The starting design is a helical minibinder of 94 residues that rests its first and third helices against a surface made mostly of loops. That surface belongs to the target, a Knr4/Smi1-like domain-containing protein from Micromonosporaceae.

Starting design: RLTERERERERKRVKHEIRRQLFGPLDAALARGITGPPFVALFRAIIAELKAEFSAEHNDILIGVLDHALLQPRPFLGVPPEALRAELVAKIQQ

Target: MDDREARREVLRLLPQAQRAPEQAFPGGAGDRELADLQRRLGGPLPAVLTDWLRVCKGEAICAGGVYGARPDQPFLDIAERVAPFPQWRDLGWLPVAGDGCGNVYVLLTRGDLAGQVAFVDTMSDPGSIESITADSLWTFLRWLLIRG

A model of the two together, with the target as the first chain:
Amino acid sequence: MDDREARREVLRLLPQAQRAPEQAFPGGAGDRELADLQRRLGGPLPAVLTDWLRVCKGEAICAGGVYGARPDQPFLDIAERVAPFPQWRDLGWLPVAGDGCGNVYVLLTRGDLAGQVAFVDTMSDPGSIESITADSLWTFLRWLLIRG
Amino acid sequence: RLTERERERERKRVKHEIRRQLFGPLDAALARGITGPPFVALFRAIIAELKAEFSAEHNDILIGVLDHALLQPRPFLGVPPEALRAELVAKIQQ
């Protein structure tokens, strides 16, 4: 599935995930919120991540949450999720979602796998990629929203 | 007598199940906006249930998962993480 099709499916599926009662769904990030996140991470975000964050800036949907620009909810905030694992800054790994079991999925920004999304078992070895989950952020998000 | 391979498989199974039973309810509570003292009360209750369910021979796994949970961003606002850890480790080892 190409990214344009995956993005279309994500935009179709997201409102269904956002219908959970008793949850706040703040929508997308504005320019100020994205600039703040970039400052806290120490550099620019990949364009694909910025595109997504303008749609959904981090929400408690799916099993482990989808992360973004949420300084008001640290468990959904990318910079707060990096803080326990500072080596991720040098590796270029950006946490984008949880797995519901205390582990995370990371968007890779450097090296041969740049643009892909990987699974990291943060309890066992936070410095190693356990597996590749998806070839792109949009295909990852589609996969995640389908499984819930 | 269990072989080393059988012991390793059992420990992996136990670790996975403890992680699922701890993080599932905690993530659900955070999604509902439960933070601070009520969140800490839920955390305490889940640790007590896990201690009761799993053999003491796996206390090291339970403590490891506890330590992993305490690394999570700000789920424990209002309670010092070191004090909570000390309390819960003592209860696990009783």
């Amino acid at each position: 599935m190409d990214d344009r099709e995956a993005r279309r499916e994500v935009l179709r599926l997201l409102p269904q995930a956002q219908r959970a009662p008793e949850q706040a769904f703040p929508g997308g990030a504005g320019d100020r919120e994205l600039a703040d996140l970039q400052r806290r991470l120490g550099g620019p975000l990949p364009a694909v991540l910025t595109d997504w964050l303008r749609v959904c800036k981090g929400e408690a949907i799916c099993a482990g949450g989808v992360y973004g620009a949420r300084p008001d909810q640290p468990f959904l905030d990318i910079a707060e999720r990096v803080a326990p694992f500072p080596q991720w800054r040098d590796l270029g790994w950006l946490p984008v979602a949880g797995d519901g079991c205390g582990n995370v999925y990371v968007l890779l920004t450097r090296g041969d796998l740049a643009g892909q999304v990987a699974f990291v078992d943060t309890m066992s070895d936070p410095g190693s990629i356990e597996s590749i989950t998806a070839d792109s952020l949009w295909t990852f998000l589609r996969w995640l929203l389908i499984r819930g | 007598r269990l072989t080393e391979r059988e012991r390793e498989r059992e420990r992996k199974r136990v670790k996975h199940e403890i992680r699922r039973q701890l993080f599932g309810p905690l993530d659900a509570a955070l999604a509902r906006g439960i933070t601070g003292p009520p969140f800490v009360a839920l955390f305490r209750a889940i640790i007590a249930e896990l201690k009761a369910e799993f053999s003491a021979e796996h206390n090291d796994i339970l403590i490891g998962v506890l330590d992993h949970a305490l690394l999570q961003p700000r789920p424990f606002l209002g309670v010092p993480p070191e004090a909570l850890r000390a309390e819960l480790v003592a209860k696990i080892q009783q």

On the binder's first helix, Lys15 and Arg19 meet the target's Asp121 to Ser124 stretch, Arg20 and Phe23 lie against target Cys101, and Leu30 reaches target Phe75. On the third, Val65 and His68 touch target Met123, while Gln72 and Pro73 sit by target Arg81. Every structure and outcome here is computed, and none is measured. Each candidate is made from the working design, the best one so far.

## Candidate 1

Binder Arg19 forms a salt bridge with target Asp121, His68 hydrogen-bonds to target Gly102 and Thr122, and both touch target Met123. Do Arg19Tyr and His68Thr give better affinity than the starting design has?

No, predicted affinity is far poorer. No reliable bound arrangement emerges, and either edit could be responsible.

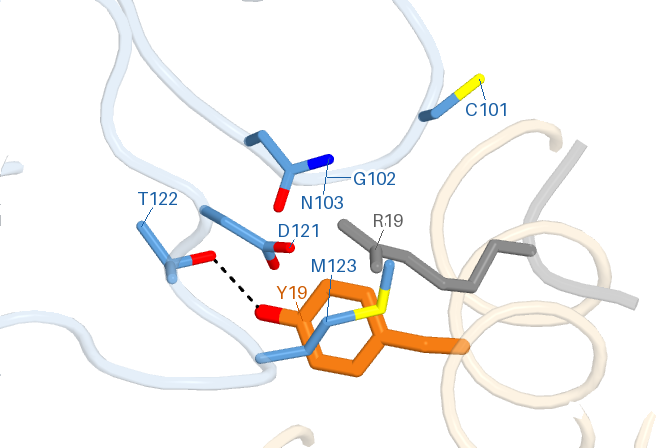
Arg19Tyr, with the old side chain in gray, the new in orange, and target residues including Asp121, Thr122 and Met123 in blue. Dashes in these pictures mark polar contacts in a single prediction; some don't hold up in repeat predictions, and the text doesn't count them.

## Candidate 2

Binder Leu30 rests on target Phe75, while Arg32 and Leu71 only graze target Glu22 and Pro84, respectively. Can you tell whether Leu30Lys, Arg32Glu and Leu71His improve affinity?

Predicted affinity drops sharply, and the binder cannot be placed with confidence. Putting a charge in a hydrophobic contact may hurt, though the three effects cannot be separated.

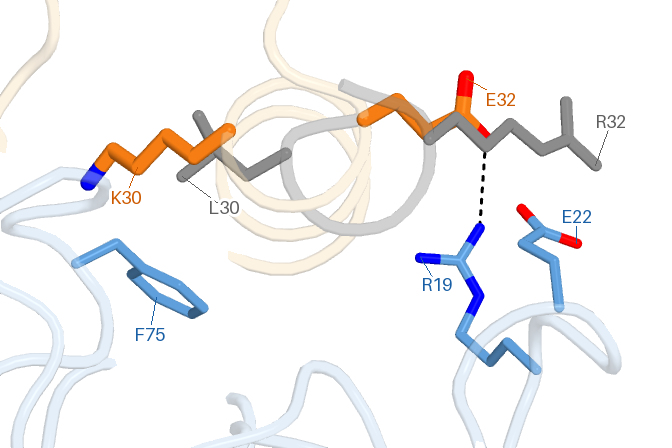
Leu30Lys and Arg32Glu with the target's Arg19, Glu22 and Phe75.

## Candidate 3

Binder Lys15 touches target Met123 and hydrogen-bonds to target Ser124, Arg20 lies on target Cys101, and Arg32 brushes target Glu22. What consequence do Lys15Trp, Arg20Gln and Arg32Lys have for binding?

Modelled binding becomes much weaker, with no dependable pose. A bulky indole at a partly polar site is one possible cause among the three.

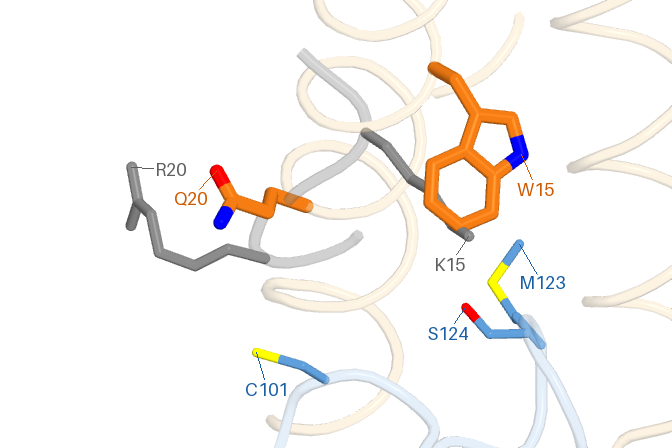
Lys15Trp and Arg20Gln with target Cys101, Met123 and Ser124.

## Candidate 4

Ala31, on the binder's first helix, just reaches target Gln23, Ala60 and Phe75. What does Ala31Tyr do to affinity?

Nothing meaningful is predicted, so alanine stays. The tyrosine packs against target Ala60, Gly65 and Phe75 and hydrogen-bonds to the target backbone from Ala63 to Gly65. Added contacts need not make a better design.

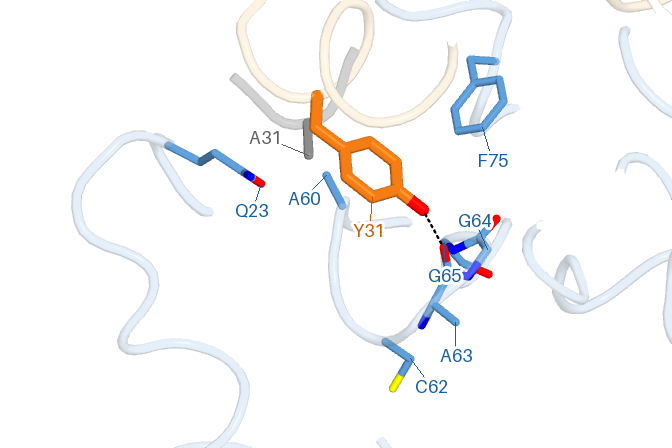
Ala31Tyr with target residues including Ala60, Ala63, Gly64, Gly65 and Phe75.

## Candidate 5

Binder Arg19 pairs with target Asp121 and leans on target Met123. Does Arg19Tyr alone give better affinity than the working design has?

No, computed affinity is far poorer, and no trustworthy pose remains. A rigid, neutral ring probably cannot stand in for a long, flexible, positive side chain among these loops.

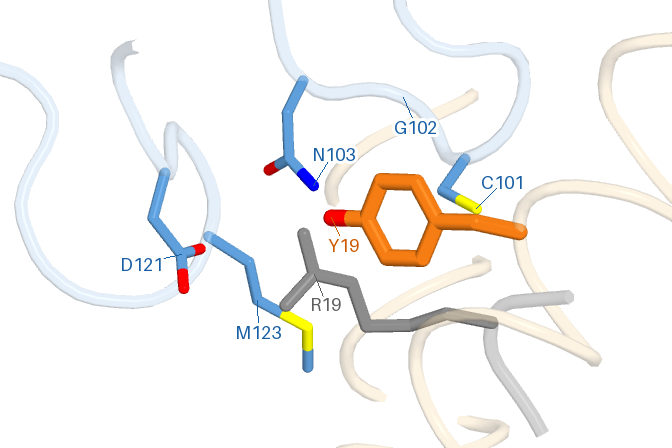
Arg19Tyr with target Cys101, Gly102, Asn103, Asp121 and Met123.

## Candidate 6

Binder Ala31 and Leu71 make only glancing contacts, whereas Gln72 hydrogen-bonds to target Arg81. Would you say that Ala31Val, Leu71Met and Gln72His improve affinity?

Predicted affinity falls steeply, leaving the binder's placement uncertain. Histidine may fail to reproduce glutamine's hydrogen bonding, but no single edit can be blamed.

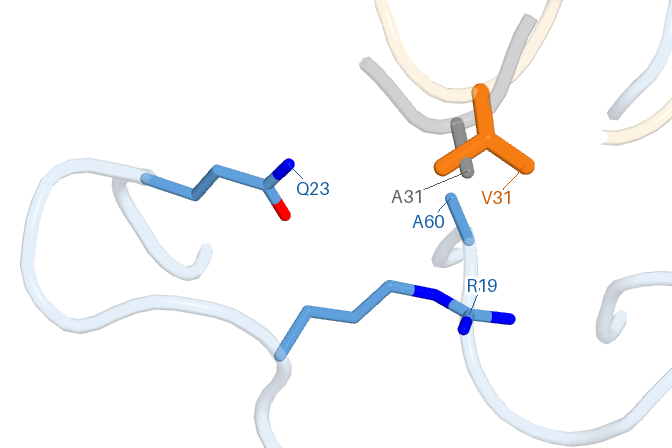
Ala31Val with the target's Arg19, Gln23 and Ala60.

## Candidate 7

Binder His68 fits against target Gly102, Thr122 and Met123, hydrogen-bonding to the glycine backbone and the threonine. How does His68Asn affect binding?

Predicted binding becomes much stronger, and this becomes the working design. Asn68 keeps the bond to target Thr122 and the contact with target Met123, while binder Gln72 now bonds to target Thr122 and the Gly102 backbone. The smaller amide plausibly makes room for that glutamine. The gain comes even though binder Arg19 loses its salt bridge.

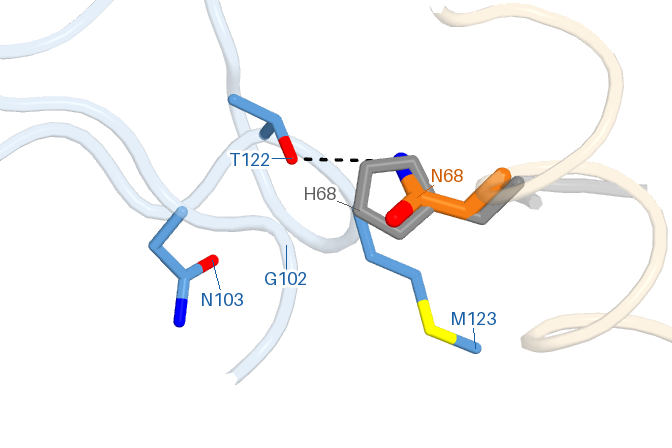
His68Asn with target Gly102, Asn103, Thr122 and Met123.

## Candidate 8

Binder Lys15 now pairs with target Asp121 as well as contacting Met123 and Ser124. Gly64, on the binder's third helix, scarcely reaches that methionine. What do Lys15Arg and Gly64Ile do to affinity?

They lower predicted affinity. Both new side chains touch target Met123, but Arg15 lacks the lysine's polar bonds, and the salt bridge passes to binder Arg19. A branched isoleucine may crowd the site.

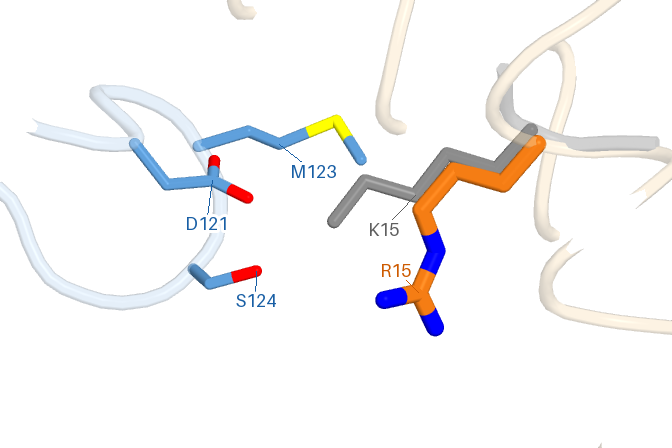
Lys15Arg with target Asp121, Met123 and Ser124.

## Candidate 9

Binder Lys15 still engages target Asp121, Met123 and Ser124. Does Lys15Arg by itself give better affinity?

No, predicted affinity is about equal, and the working design stands. Arginine reproduces the lysine's contacts, and binder Arg19 regains its salt bridge. This points to Gly64Ile as the previous candidate's liability, at least alongside Arg15.

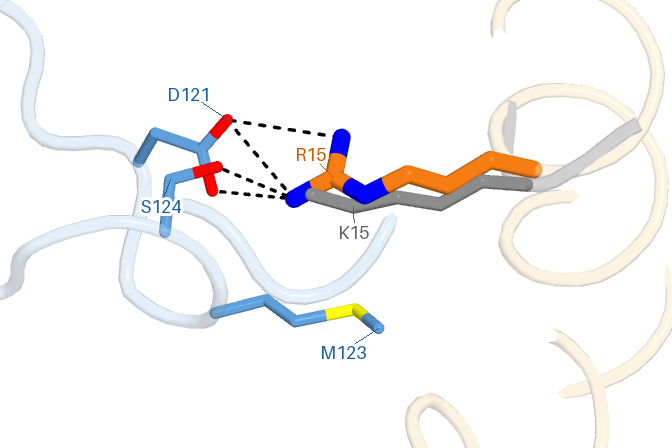
Lys15Arg beside target Asp121, Met123 and Ser124.

## Candidate 10

Binder Phe23 covers target Cys101 and Gly102, and Pro73 sits against target Pro74, Phe75, Glu80 and Arg81. Could you tell me whether Phe23Thr and Pro73Trp improve affinity?

Computed affinity drops, and the binder shifts. Thr23 bonds to the backbone of target Cys101 and touches target Met123, Trp73 lands on target Gly102, and binder Asp27 approaches the like-charged target Asp99. Binder Lys15 loses contacts as Arg19 gains some. Either size change could drive the rearrangement.

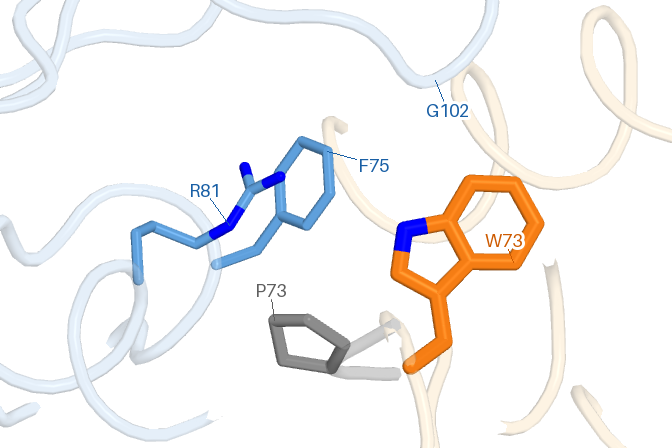
Pro73Trp, with the old binder laid onto the new pose, and target Phe75, Arg81 and Gly102.

## Candidate 11

Binder Arg20 and Arg32 now only skim target Cys101 and Gln23, respectively. What consequence do Arg20His and Arg32Asp have for binding?

Modelled binding becomes weaker. His20 rests on target Cys101, Asp32 makes no lasting contact, and binder Pro73 leaves target Pro74. Removing positive charge may be unhelpful near a site with several acidic residues.

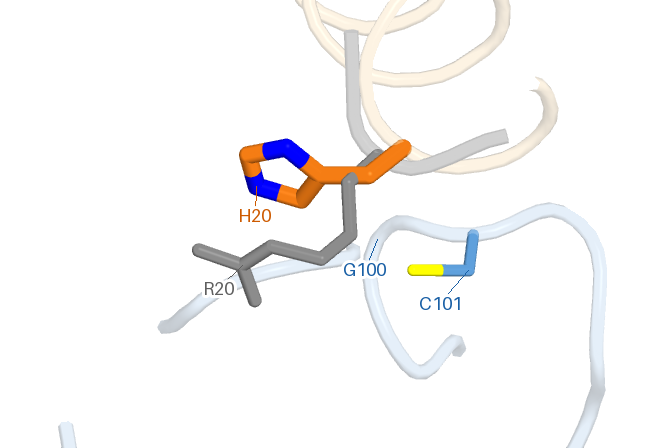
Arg20His with target Gly100 and Cys101.

## Candidate 12

Binder Lys15 contacts target Asp121, Met123 and Ser124, while Ile18, a turn along the helix, has no consistent target partner. What do Lys15Arg and Ile18Met do to affinity?

They raise predicted affinity, and both are carried forward. Arg15 keeps only the contact with target Met123, and Met18 stays off the target, but binder Arg19 gains a salt bridge to target Asp121 and a hydrogen bond to target Thr122. Since Lys15Arg alone is neutral, methionine probably helps indirectly, perhaps together with it.

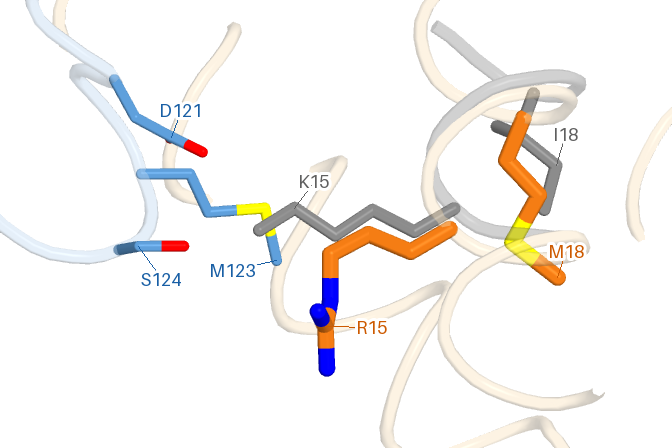
Lys15Arg and Ile18Met with target Asp121, Met123 and Ser124.

## Candidate 13

Binder Asn68 hydrogen-bonds to both the backbone and side chain of target Thr122 and touches target Met123. Does Asn68Lys give better affinity than the working design has?

No, predicted affinity is far poorer, with no convincing pose. Lysine is probably too long here, and it cannot both donate and accept hydrogen bonds as an amide does.

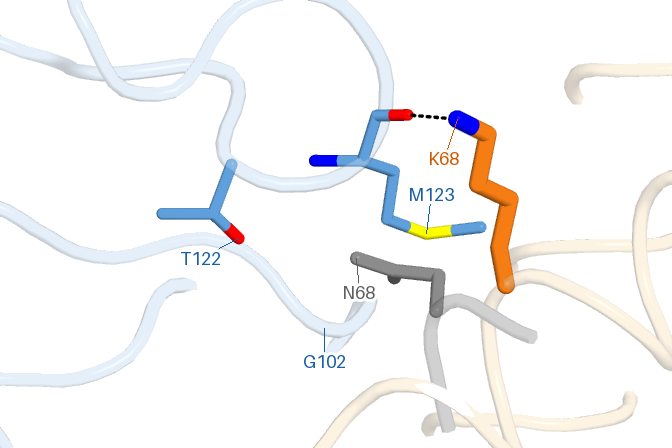
Asn68Lys with target Gly102, Thr122 and Met123.

## Candidate 14

Neither Phe43, on the binder's second helix, nor Pro80, in a binder loop, keeps contact with the target. Do you expect Phe43His and Pro80Asp to improve affinity?

Computed affinity is steady, and neither edit is kept. The new residues also stay clear of the target, which likely explains the result.

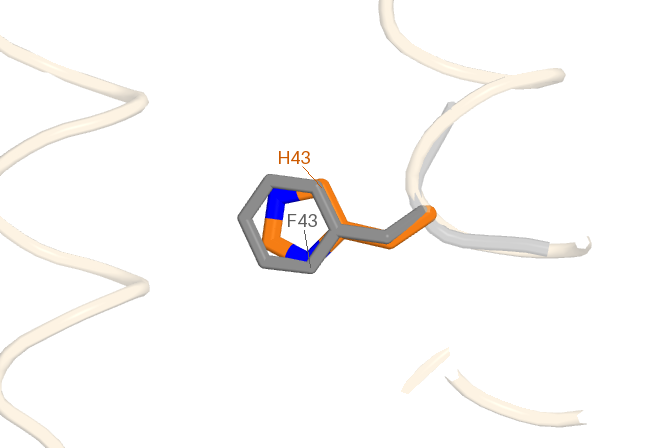
Phe43His, with no target residue near enough to draw.

## Candidate 15

Binder Arg20 lies against target Cys101 in the working design. What follows for binding from Arg20Glu?

Predicted binding becomes weaker, although glutamate touches the same cysteine. The charge reversal is the likely cause, perhaps through repulsion from target Asp99, and this fits the decline in the candidate containing Arg20His.

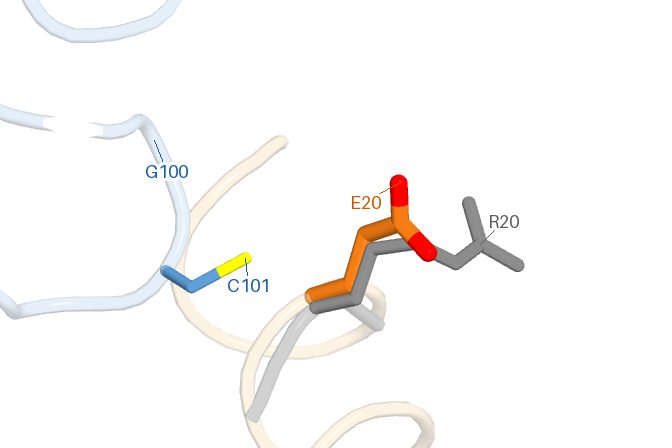
Arg20Glu with target Gly100 and Cys101.

## Candidate 16

Binder Arg32 and Pro73 by now have no persistent target contact, and neither does Gln93 on the fourth helix. What do Arg32Ala, Pro73Asn and Gln93Glu do to affinity?

They raise predicted affinity, and all three are kept. None of the new residues settles on the target, but binder Phe76 now meets target Phe75, while Gln72 releases target Arg81. Replacing proline may let the third helix adjust, though the contacts do not reveal which edit matters.

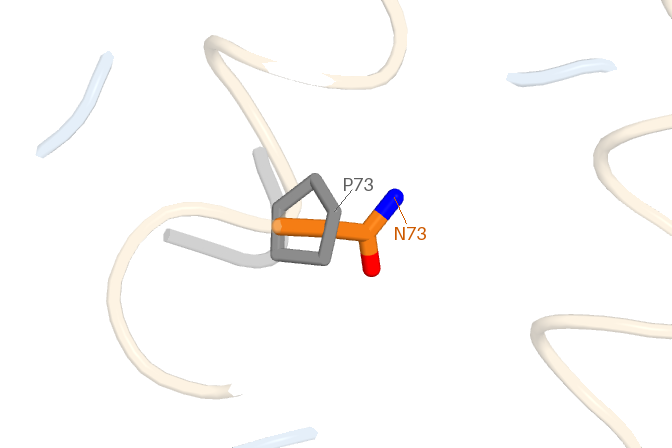
Pro73Asn, with no target residue near enough to draw.

## What the target wants

The best design carries Lys15Arg, Ile18Met, Arg32Ala, His68Asn, Pro73Asn and Gln93Glu. Its interface is modelled with confidence, and it is predicted to bind far better than the start.

Final design: RLTERERERERKRVRHEMRRQLFGPLDAALAAGITGPPFVALFRAIIAELKAEFSAEHNDILIGVLDNALLQNRPFLGVPPEALRAELVAKIEQ

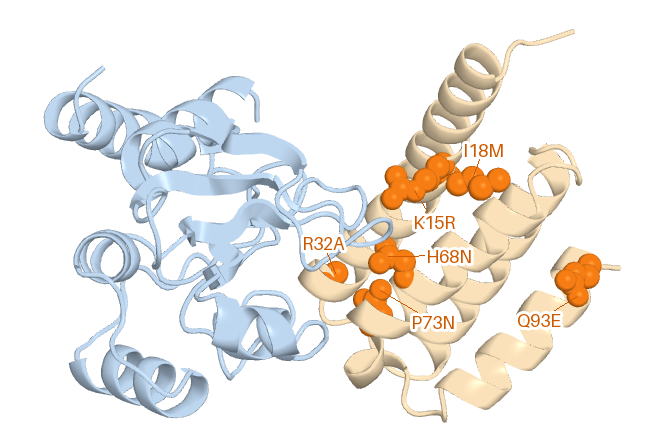
The final complex, with the target pale blue, the binder pale orange, and side chains that differ from the start as orange spheres.

The predictions favor a binder that grips the target's Cys101 to Asn103 and Asp121 to Ser124 loops together. On the first helix, that means lysine or arginine at 15 facing target Asp121, arginine at 19 bridging both loops, and arginine at 20 beside target Cys101. On the third, it means a compact asparagine at 68 bonding to target Thr122, with Gln72 reaching in alongside.

The favored design surrounds this polar center with hydrophobic contacts: binder Phe23 on target Cys101, Val65 on target Met123, Leu30 and Phe76 on target Phe75, and Leu71 on target Pro84 and Phe85. None of these is tested alone, so their individual worth is less certain.

The predictions argue against tyrosine at binder position 19, a negative charge at 20, lysine at 68 and probably bulk at 64. They show no clear reward for extra contacts at 31, whereas edits off the interface can help, apparently by repositioning the residues that do touch the target.